The target is the medium/long-chain acyl-CoA thioesterase YigI from Actinomycetota, an enzyme of a family that cleaves the thioester bond of acyl-CoA molecules; the chain shown may be only one domain of it.

Target sequence: MPGQAIDDLTAWLGLTWESAERVRLTIRPELINPAGLLAGPVAYAMVDYSMGSALWQQRSKGERIATIGISINYVQTARGGDVICESVVDRRNDRVAVLRSEVHHEDGRLLATAVGSFAIFPRERLRGFERGPAFPNA

The binder is an antibody Fv, a VH and a VL domain, each numbered sequentially along its own chain.

Starting binder, VH then VL: VH: EVQLLESGGGLVQPGGSLRLSCAVSGITYSIYYMNWVRQAPGKGLEWIGIIPSREGTQYATWAKGRFTISRDNSKNTVYLQMNSLRAEDTAVYYCARVRVYGRFFSYIDLWGQGTLVTVSS VL: DIQMTQSPSSVSASVGDRVTITCQSSPSRKSFEVSWYQQKPGKAPKLLIYEYDDLESGVPSRFSGSGSGTDFTLTISSLQPEDFATYYCGGGPNPLNPGTFGGGTKVEIK

The two are predicted to dock like this:
């Protein structure tokens, strides 16, 4: 998949954005655990990145975000095909946002659900991290 | 003090190929997010593409398929491979460092001096 | 693709004048990241303004940015001789949109 990655991890995963709230990838052998199933960390990454982009789209000027925590429940397994994650910002204030996500297989099965929280803070707290290309994204 | 220096420009015939290099110096960390931007004589700036670290490039629609961005972090160098060149590709080509906040926005905070590519018979 | 429409294409002004340059993005955005760049003849561009109204270090305070949604403005409050240049707005790439620049505004001193 060409052209839509934001870093090496998302490029390697094959993660593409369909909207700020919705990401997709195709399962390939490198994403499979020893049991022959989509590895749980792949779904977690889809959740984290789509929650992040969903919140980012709603930001006010000078806001930055970072993941505080994500709780994910793996509901069903997958061996191949496309996987889609959708995330929603349920509520936010000036400091914290609460989000939820669902991960579905292209055939409609629910693979995982998640809830998460993100910190919201002024960009001035990132002054030490803003130099060069090796920025912390979380 | 970070410096970006483009090289590899010159005269090339239509249909030809050329590879530009961007040497990066003065950095204590590897360069991960680099752009290429071009400017035809007397014209405005035109974004070509971005490379985050090694992979995950994104291209302007017009550049996709003809232009390829790559990098060699062991040499602190970013490349622009240009194929099937046309007269309208005549331009000064800049490499540029991208500053990234969060996951989803960027701006250029440092530009190289540029290298001229002329596509002419 | 996001398009950035910049106006005017050129401005002729005197030292001390207030100069205003506009940039319009299509589509509209709640918090669009827009930057402004200055380019003098024969030189590479340099960053003036990031996040549409934040001044880059070392840039004179006579430069300011404003805007929201689709409409962004660069203002030079009192034009100086060294401000003769071409100015570009730019929208950086993100996972949904490629990077783009406005068409440029040439500021000429009368």
């Amino acid at each position: 998949m060409p052209g839509q990655a934001i870093d090496d991890l998302t490029a390697w995963l094959g993660l593409t954005w369909e909207s700020a709230e919705r990401v997709r990838l195709t399962i390939r052998p490198e994403l499979i655990n020893p049991a022959g199933l989509l590895a749980g960390p792949v779904a977690y990454a889809m959740v984290d990145y789509s929650m992040g982009s969903a919140l980012w789209q709603q930001r006010s000027k000078g806001e930055r975000i970072a993941t505080i925590g994500i709780s994910i429940n793996y509901v069903q397994t997958a061996r191949g095909g496309d996987v889609i994650c959708e995330s929603v910002v349920d509520r936010r204030n000036d400091r914290v946002a609460v989000l939820r996500s669902e991960v579905h297989h292209e055939d409609g099965r629910l693979l995982a659900t998640a809830v998460g929280s993100f910190a919201i803070f002024p960009r001035e707290r990132l002054r030490g991290f803003e130099r060069g290309p090796a920025f912390p994204n979380a | 003090e970070v410096q970006l220096l483009e090289s590899g420009g010159g005269l090339v015939q239509p249909g030809g190929s050329l590879r530009l290099s961007c040497a990066v110096s003065g950095i204590t960390y590897s360069i991960y997010y680099m752009n290429w931007v071009r400017q035809a004589p007397g014209k405005g700036l035109e974004w070509i593409g971005i490379i985050p670290s090694r992979e995950g490039t994104q291209y302007a629609t017009w550049a996709k398929g003809r232009f390829t961005i790559s990098r060699d972090n062991s040499k602190n160098t970013v490349y622009l491979q240009m194929n099937s060149l046309r007269a309208e590709d005549t331009a000064v080509y800049y490499c540029a460092r991208v500053r990234v906040y969060g996951r989803f926005f960027s701006y250029i905070d440092l530009w190289g001096q540029g290298t001229l590519v002329t596509v002419s018979s | 693709d996001i398009q950035m429409t910049q106006s005017p294409s050129s401005v002729s002004a005197s030292v001390g004048d207030r100069v205003t340059i506009t940039c319009q993005s299509s589509p509209s955005r709640k918090s669009f990241e827009v930057s402004w760049y200055q380019q003098k003849p024969g030189k590479a561009p340099k960053l003036l303004i990031y996040e549409y109204d934040d001044l880059e270090s070392g840039v004179p305070s006579r430069f300011s940015g404003s805007g929201s949604g689709t409409d962004f403005t660069l203002t030079i409050s009192s034009l100086q001789p060294e401000d003769f240049a071409t100015y570009y707005c730019g929208g950086g790439p993100n996972p949904l949109n490629p990077g783009t620049f406005g068409g440029g505004t040439k500021v000429e001193i009368k």

The site joins the target's N-terminal loop, around Ile6 and Asp8, to a greasy patch containing Trp17 and Trp56 and a basic rim of Arg59, Lys61, Arg64 and Arg123. At the start, VH reaches the loop through CDR-H1 and CDR-H2, while Phe104 of CDR-H3 lies against the target's Ile6, Trp17 and Trp56, and Arg103 pairs with its Asp48. VL sets acidic side chains, Glu33, Glu51, Asp53 and Asp54, against the basic rim. Every structure and every binding effect described here is a model's prediction, and experiments might show something different.

The first design carries the VH edit Y33F, in CDR-H1, and is predicted to bind about as well as the template, which stays unchanged. In the template, the Tyr33 side chain hydrogen-bonds to the backbone of the target's Ile6. Phe33 cannot, having no hydroxyl, but it packs against Ile6 instead. The ring's nonpolar contact probably makes up for the lost polar one.

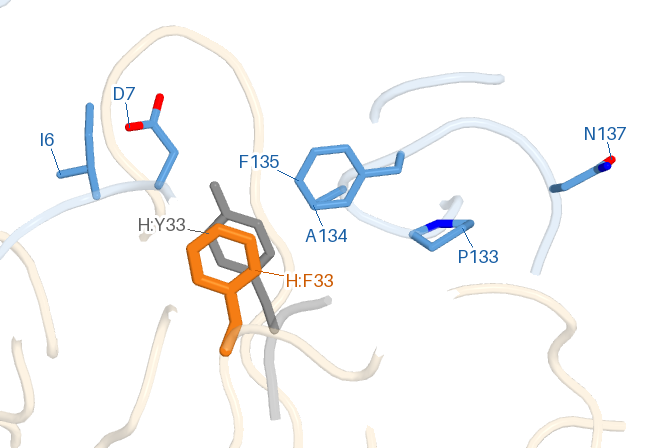
Close-up of VH Y33F, with the old side chain in gray, the new one in orange and target residues in blue, including Ile6, Asp7 and Pro133. Here and below, any dashes link polar atoms that lie close in one sampled model; the text goes by what most predictions agree on, which may be fewer bonds.

The VH edit P52F, in CDR-H2, gives a design predicted to bind far more tightly, and it becomes the template. Pro52 already touches the target's Ile6 and Asp7; Phe52 covers both and reaches Ala5 as well. Nearby, the backbones of Ser53 and Gly56 gain hydrogen bonds to the target's Asp8, though Arg103 of VH loses its packing on the target's Tyr49. A likely reason for the large gain is that the bigger aromatic side chain buries more nonpolar surface on the loop.

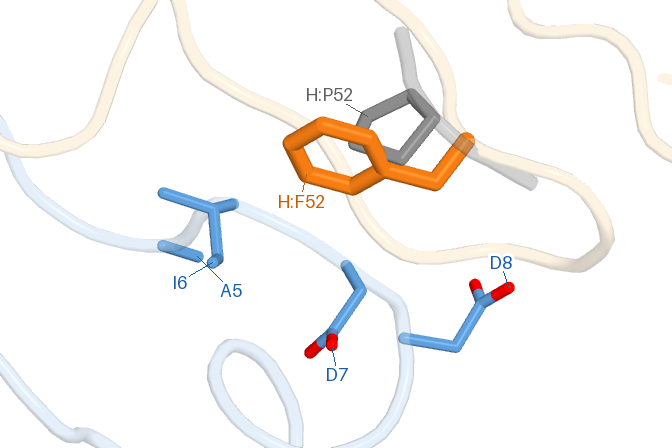
Close-up of VH P52F beside the target's Ala5, Ile6, Asp7 and Asp8.

In CDR-H3, the VH edit G102D yields a design that is more likely to bind, by the model, and it replaces the template. Gly102 only grazes the target's Arg64 and Leu126. Asp102 packs on the target's Trp56 and forms a salt bridge with its Arg59, while the neighboring Arg103 gives up packing on Ile65. The new negative charge plausibly suits this basic side of the site.

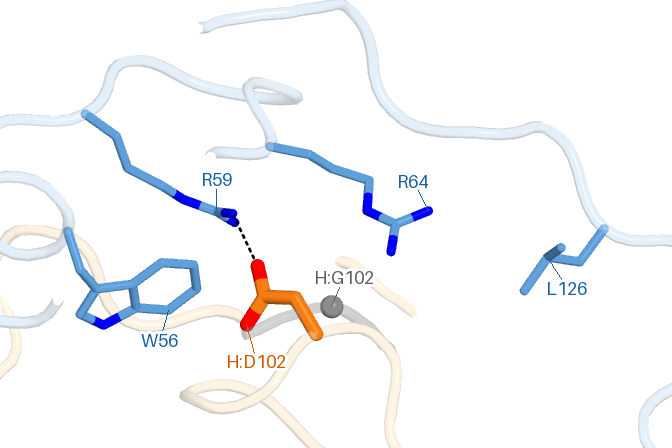
Close-up of VH G102D, with the target's Trp56, Arg59, Arg64 and Leu126.

Next comes the VL edit S31N, in CDR-L1. This design is predicted to bind more weakly, so the template is kept. Ser31 makes only light contact with the target, whereas the Asn31 side chain hydrogen-bonds to the backbone of the target's Trp56 and Gln57. Yet Asp102 and Phe105 of VH both lose their packing on Trp56. The new polar contacts may not repay that loss.

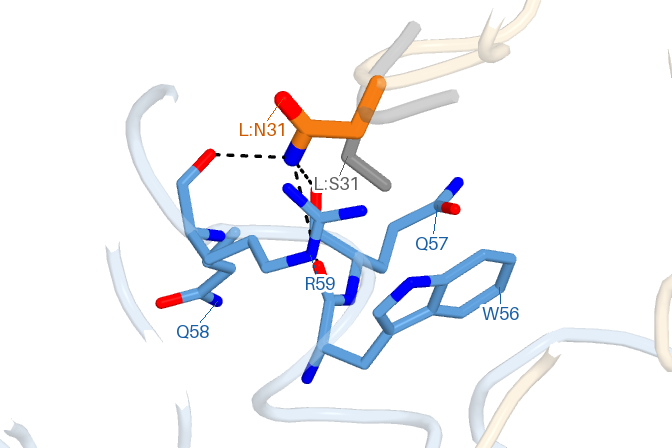
Close-up of VL S31N, with the target's Trp56, Gln57, Gln58 and Arg59.

Two edits arrive together in R54N/E33V, the first in CDR-H2 of VH and the second in CDR-L1 of VL. The design is predicted to bind far more weakly and is set aside. Asn54 still holds the target's Asp8, even adding a side-chain hydrogen bond to its backbone, but around it Ser53 loses a side-chain bond to Asp8, and Glu55 and Gly56 lose their backbone ones. In VL, Val33 has no charge with which to keep Glu33's salt bridge to the target's Arg59. The pair leaves open how much each edit costs.

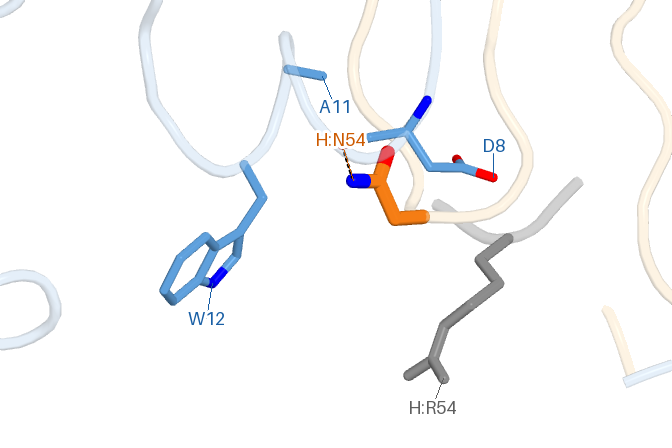
Close-up of VH R54N, one of the two edits, with the target's Asp8, Ala11 and Trp12.

The VL edit P95F, in CDR-L3, leaves predicted binding essentially level, and the template stands. Both residues keep the backbone-to-backbone hydrogen bond with the target's Gln4. Pro95 packs on the target's Ile6 and Trp17; Phe95 keeps Trp17, drops Ile6, and adds Ala20, Ser53 and Trp56, while the neighboring Leu96 loses Ala20. The larger ring seems to trade contacts rather than simply add them.

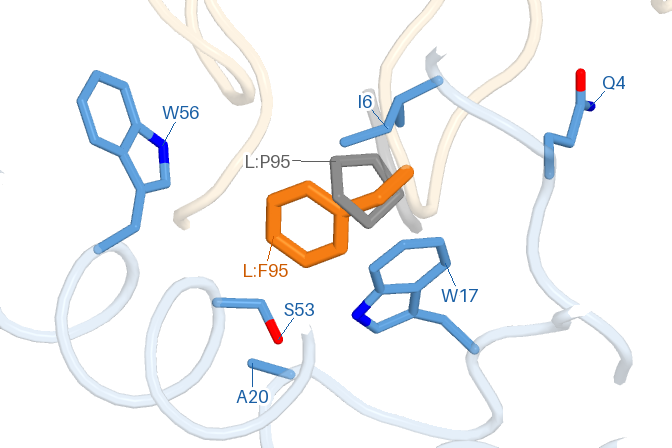
Close-up of VL P95F among target residues that include Gln4, Ile6, Trp17 and Trp56.

Q58R/F32L combines a VH edit in CDR-H2 with a VL edit in CDR-L1, and the design is predicted to bind more tightly than the template, whose place it takes. Gln58 packs on the target's Gln4; Arg58 does the same and adds a side-chain hydrogen bond to the backbone of Ala5. Residue 32 of VL has no steady contact with the target as either Phe or Leu. Arg103 of VH also regains its packing on the target's Tyr49. The visible gain lies with Arg58, but the two edits are never separated, so the credit stays shared.

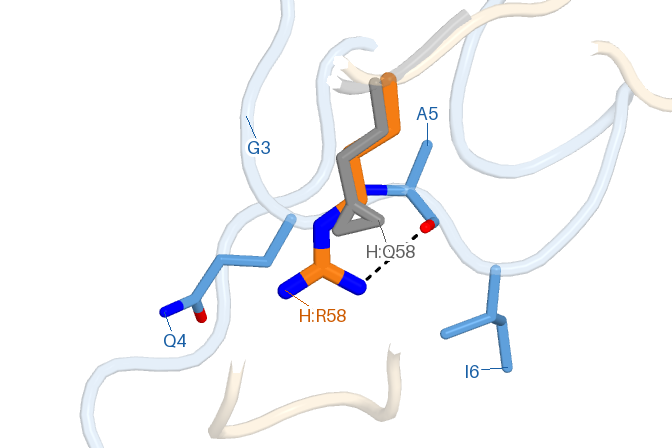
Close-up of VH Q58R, one of the two edits, with the target's Gly3, Gln4, Ala5 and Ile6.

With the VH edit I31Y, in CDR-H1, the model sees no real change in binding, and the template remains. Ile31 just brushes the target's Pro133, and Tyr31 packs on it more fully. That extra contact at the edge of the interface appears to be worth little.

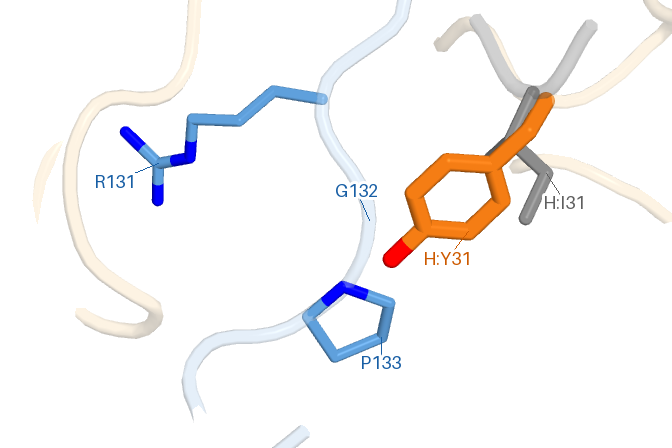
Close-up of VH I31Y, with the target's Arg131, Gly132 and Pro133.

Y33V/F52W changes two VH residues that face the same loop, one in CDR-H1 and one in CDR-H2. The design is predicted to bind far more weakly, and the template is retained. Trp52 still packs on the target's Ala5, Ile6 and Asp7 and adds a side-chain hydrogen bond to the backbone of Ile6, but it loses Phe52's packing on Asp8. Val33, smaller and not aromatic, gives up even the light touch that Tyr33 has on Ile6 and Asp7. These changes look modest beside so large a drop, and the pair cannot show which edit matters more.

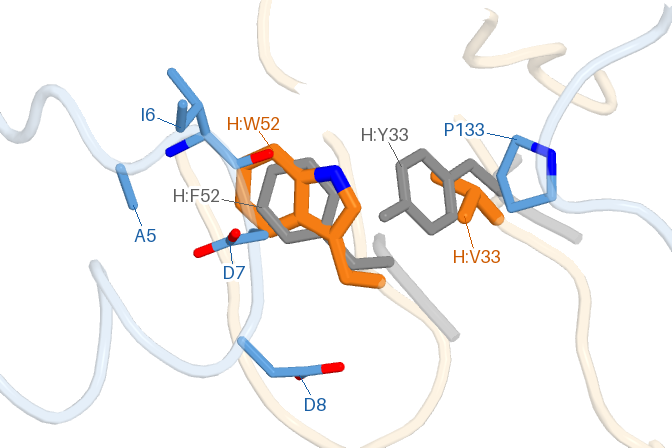
Close-up of VH Y33V and F52W, with the target's Ala5, Ile6, Asp7, Asp8 and Pro133.

The VH edit F52P puts proline back at CDR-H2 position 52, this time in the current template. By the model, the design is far less likely to bind, and the template does not change. Phe52 packs on the target's Ala5, Ile6, Asp7 and Asp8; Pro52 merely skims Gln4 and Ala5. The whole binding pose shifts, and the backbones of Ser53, Glu55 and Gly56 lose their hydrogen bonds to Asp8. Tyr33 gains contacts with Ile6 and Asp7, but these do not appear to compensate for losing the large nonpolar side chain.

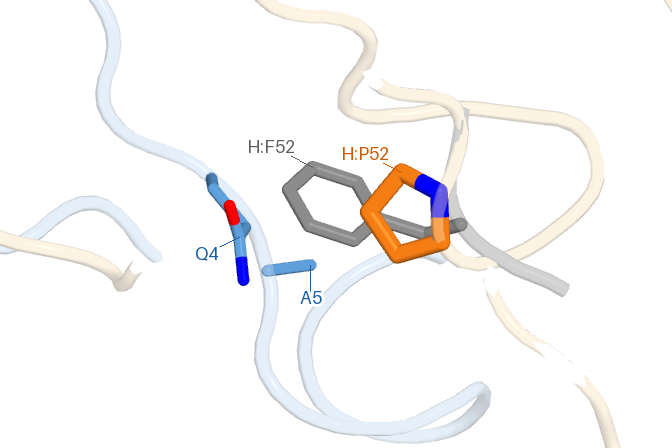
Close-up of VH F52P, with the old binder laid onto the new pose beside the target's Gln4 and Ala5.

F52R/K30T pairs a VH edit in CDR-H2 with a VL edit in CDR-L1. It is predicted to bind far more weakly, and the template holds. Here the model cannot place the binder with confidence, so there are no new contacts to interpret. What is at stake is clearer: Phe52 packs on four residues of the target's loop, whereas Lys30 of VL only grazes Gln57. A charged side chain is probably a poor substitute for Phe52, though the paired edit keeps that from being certain.

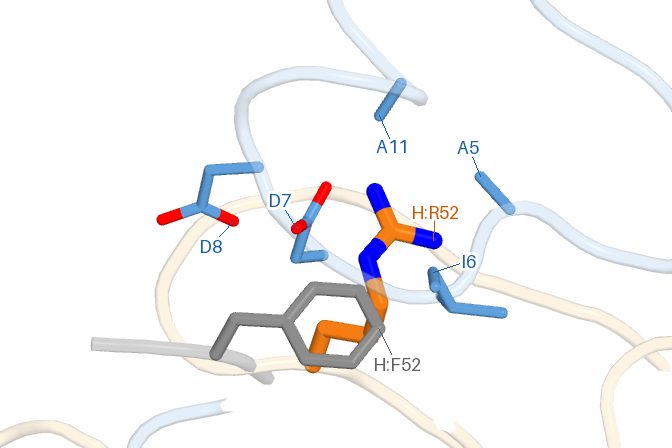
Close-up of VH F52R, one of the two edits, with target residues including Ala5, Ile6, Asp7 and Asp8.

The VH edit Y33M returns to CDR-H1, and the design is predicted to bind more weakly; the template stays. Tyr33 has only a light touch on the target's Ile6 and Asp7 here, and Met33 has no steady contact at all. Asp102 of VH gains a salt bridge with the target's Arg59, but this does not rescue the design. Met is nonpolar yet lacks an aromatic ring, which may be what this position misses.

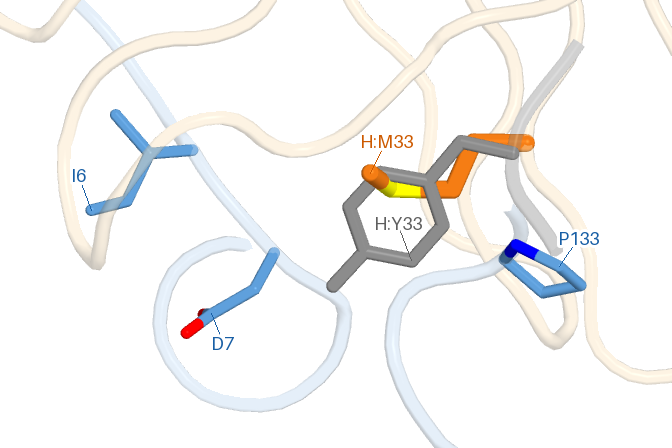
Close-up of VH Y33M, with the target's Ile6, Asp7 and Pro133.

The VL edit Y50F, in the framework beside CDR-L2, produces a design the model rates on a par with the template, which is kept. Both Tyr50 and Phe50 only graze the target's Arg123, so the hydroxyl seems to matter little. Small gains elsewhere, Phe104 of VH on Ile65 and a side-chain hydrogen bond from Glu51 of VL to the backbone of Gly62, bring no clear benefit.

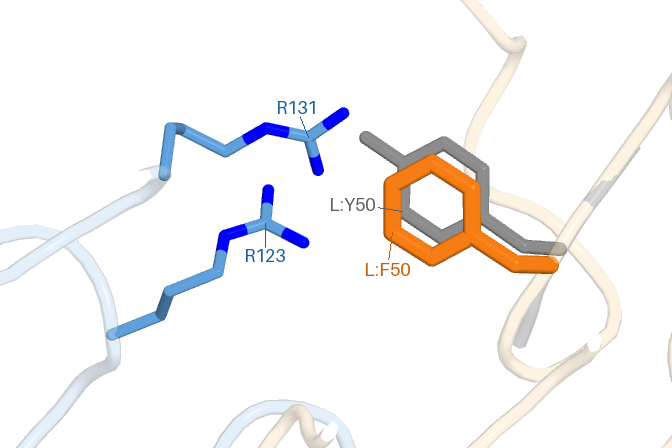
Close-up of VL Y50F, with the target's Arg123 and Arg131.

Finally, the VL edit E33Q, in CDR-L1, is tested alone. The design is predicted to bind more weakly, and the template is unchanged. Glu33 forms a salt bridge with the target's Arg59; Gln33, similar in size but uncharged, scarcely meets it. The loss of charge is the likely reason.

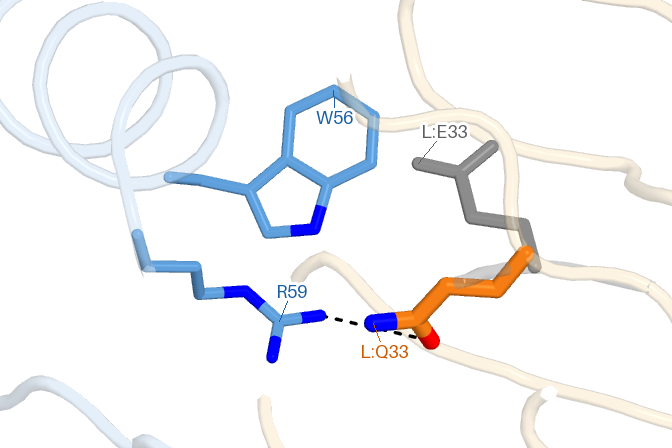
Close-up of VL E33Q, with the target's Trp56 and Arg59.

The best design is therefore the template that carries P52F, G102D and Q58R in VH and F32L in VL, and it is predicted to bind far more tightly than the starting binder.

Final binder, VH then VL: VH: EVQLLESGGGLVQPGGSLRLSCAVSGITYSIYYMNWVRQAPGKGLEWIGIIFSREGTRYATWAKGRFTISRDNSKNTVYLQMNSLRAEDTAVYYCARVRVYDRFFSYIDLWGQGTLVTVSS VL: DIQMTQSPSSVSASVGDRVTITCQSSPSRKSLEVSWYQQKPGKAPKLLIYEYDDLESGVPSRFSGSGSGTDFTLTISSLQPEDFATYYCGGGPNPLNPGTFGGGTKVEIK

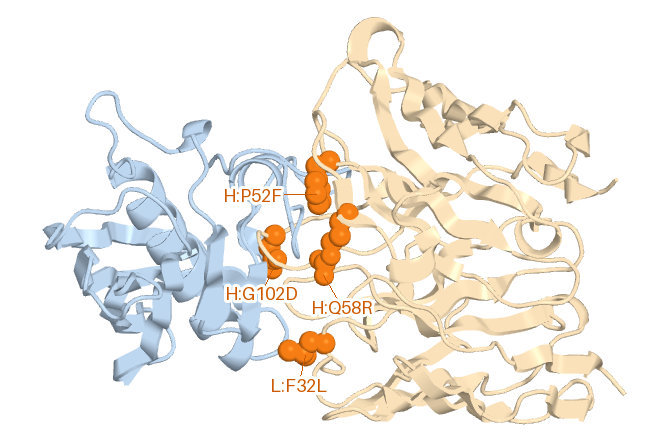
The whole final complex, with the target in pale blue, the binder in pale orange and the side chains that differ from the start as orange spheres.

What this target wants, as far as the predictions go, is first a large aromatic side chain at VH position 52, against the loop from Ala5 to Asp8. Phe is favored strongly over Pro in two different templates; Arg and Trp fare badly, but only alongside other edits. Next to it, the backbones of VH residues 53 to 56 hold the target's Asp8, and edits that disturb this stretch go with large predicted losses. VH position 33 favors an aromatic ring: Tyr and Phe are level, Met is worse, and Val fails in a pair.

The basic rim calls for acidic side chains. Glu33 of VL is favored over neutral Gln opposite the target's Arg59, and Glu51, Asp53 and Asp54 of VL pair with Lys61 or Arg123 in the final model, though none of those three is tested by an edit. Asp102 of VH also helps, although its contact with Arg59 comes and goes between models. Arg58 of VH is promising but unproven on its own. VH position 31 and VL positions 50 and 95 tolerate the changes tried. The predictions advise against shrinking or charging residue 52, neutralizing Glu33, or adding a polar contact, as S31N does, at the expense of packing on the target's Trp56.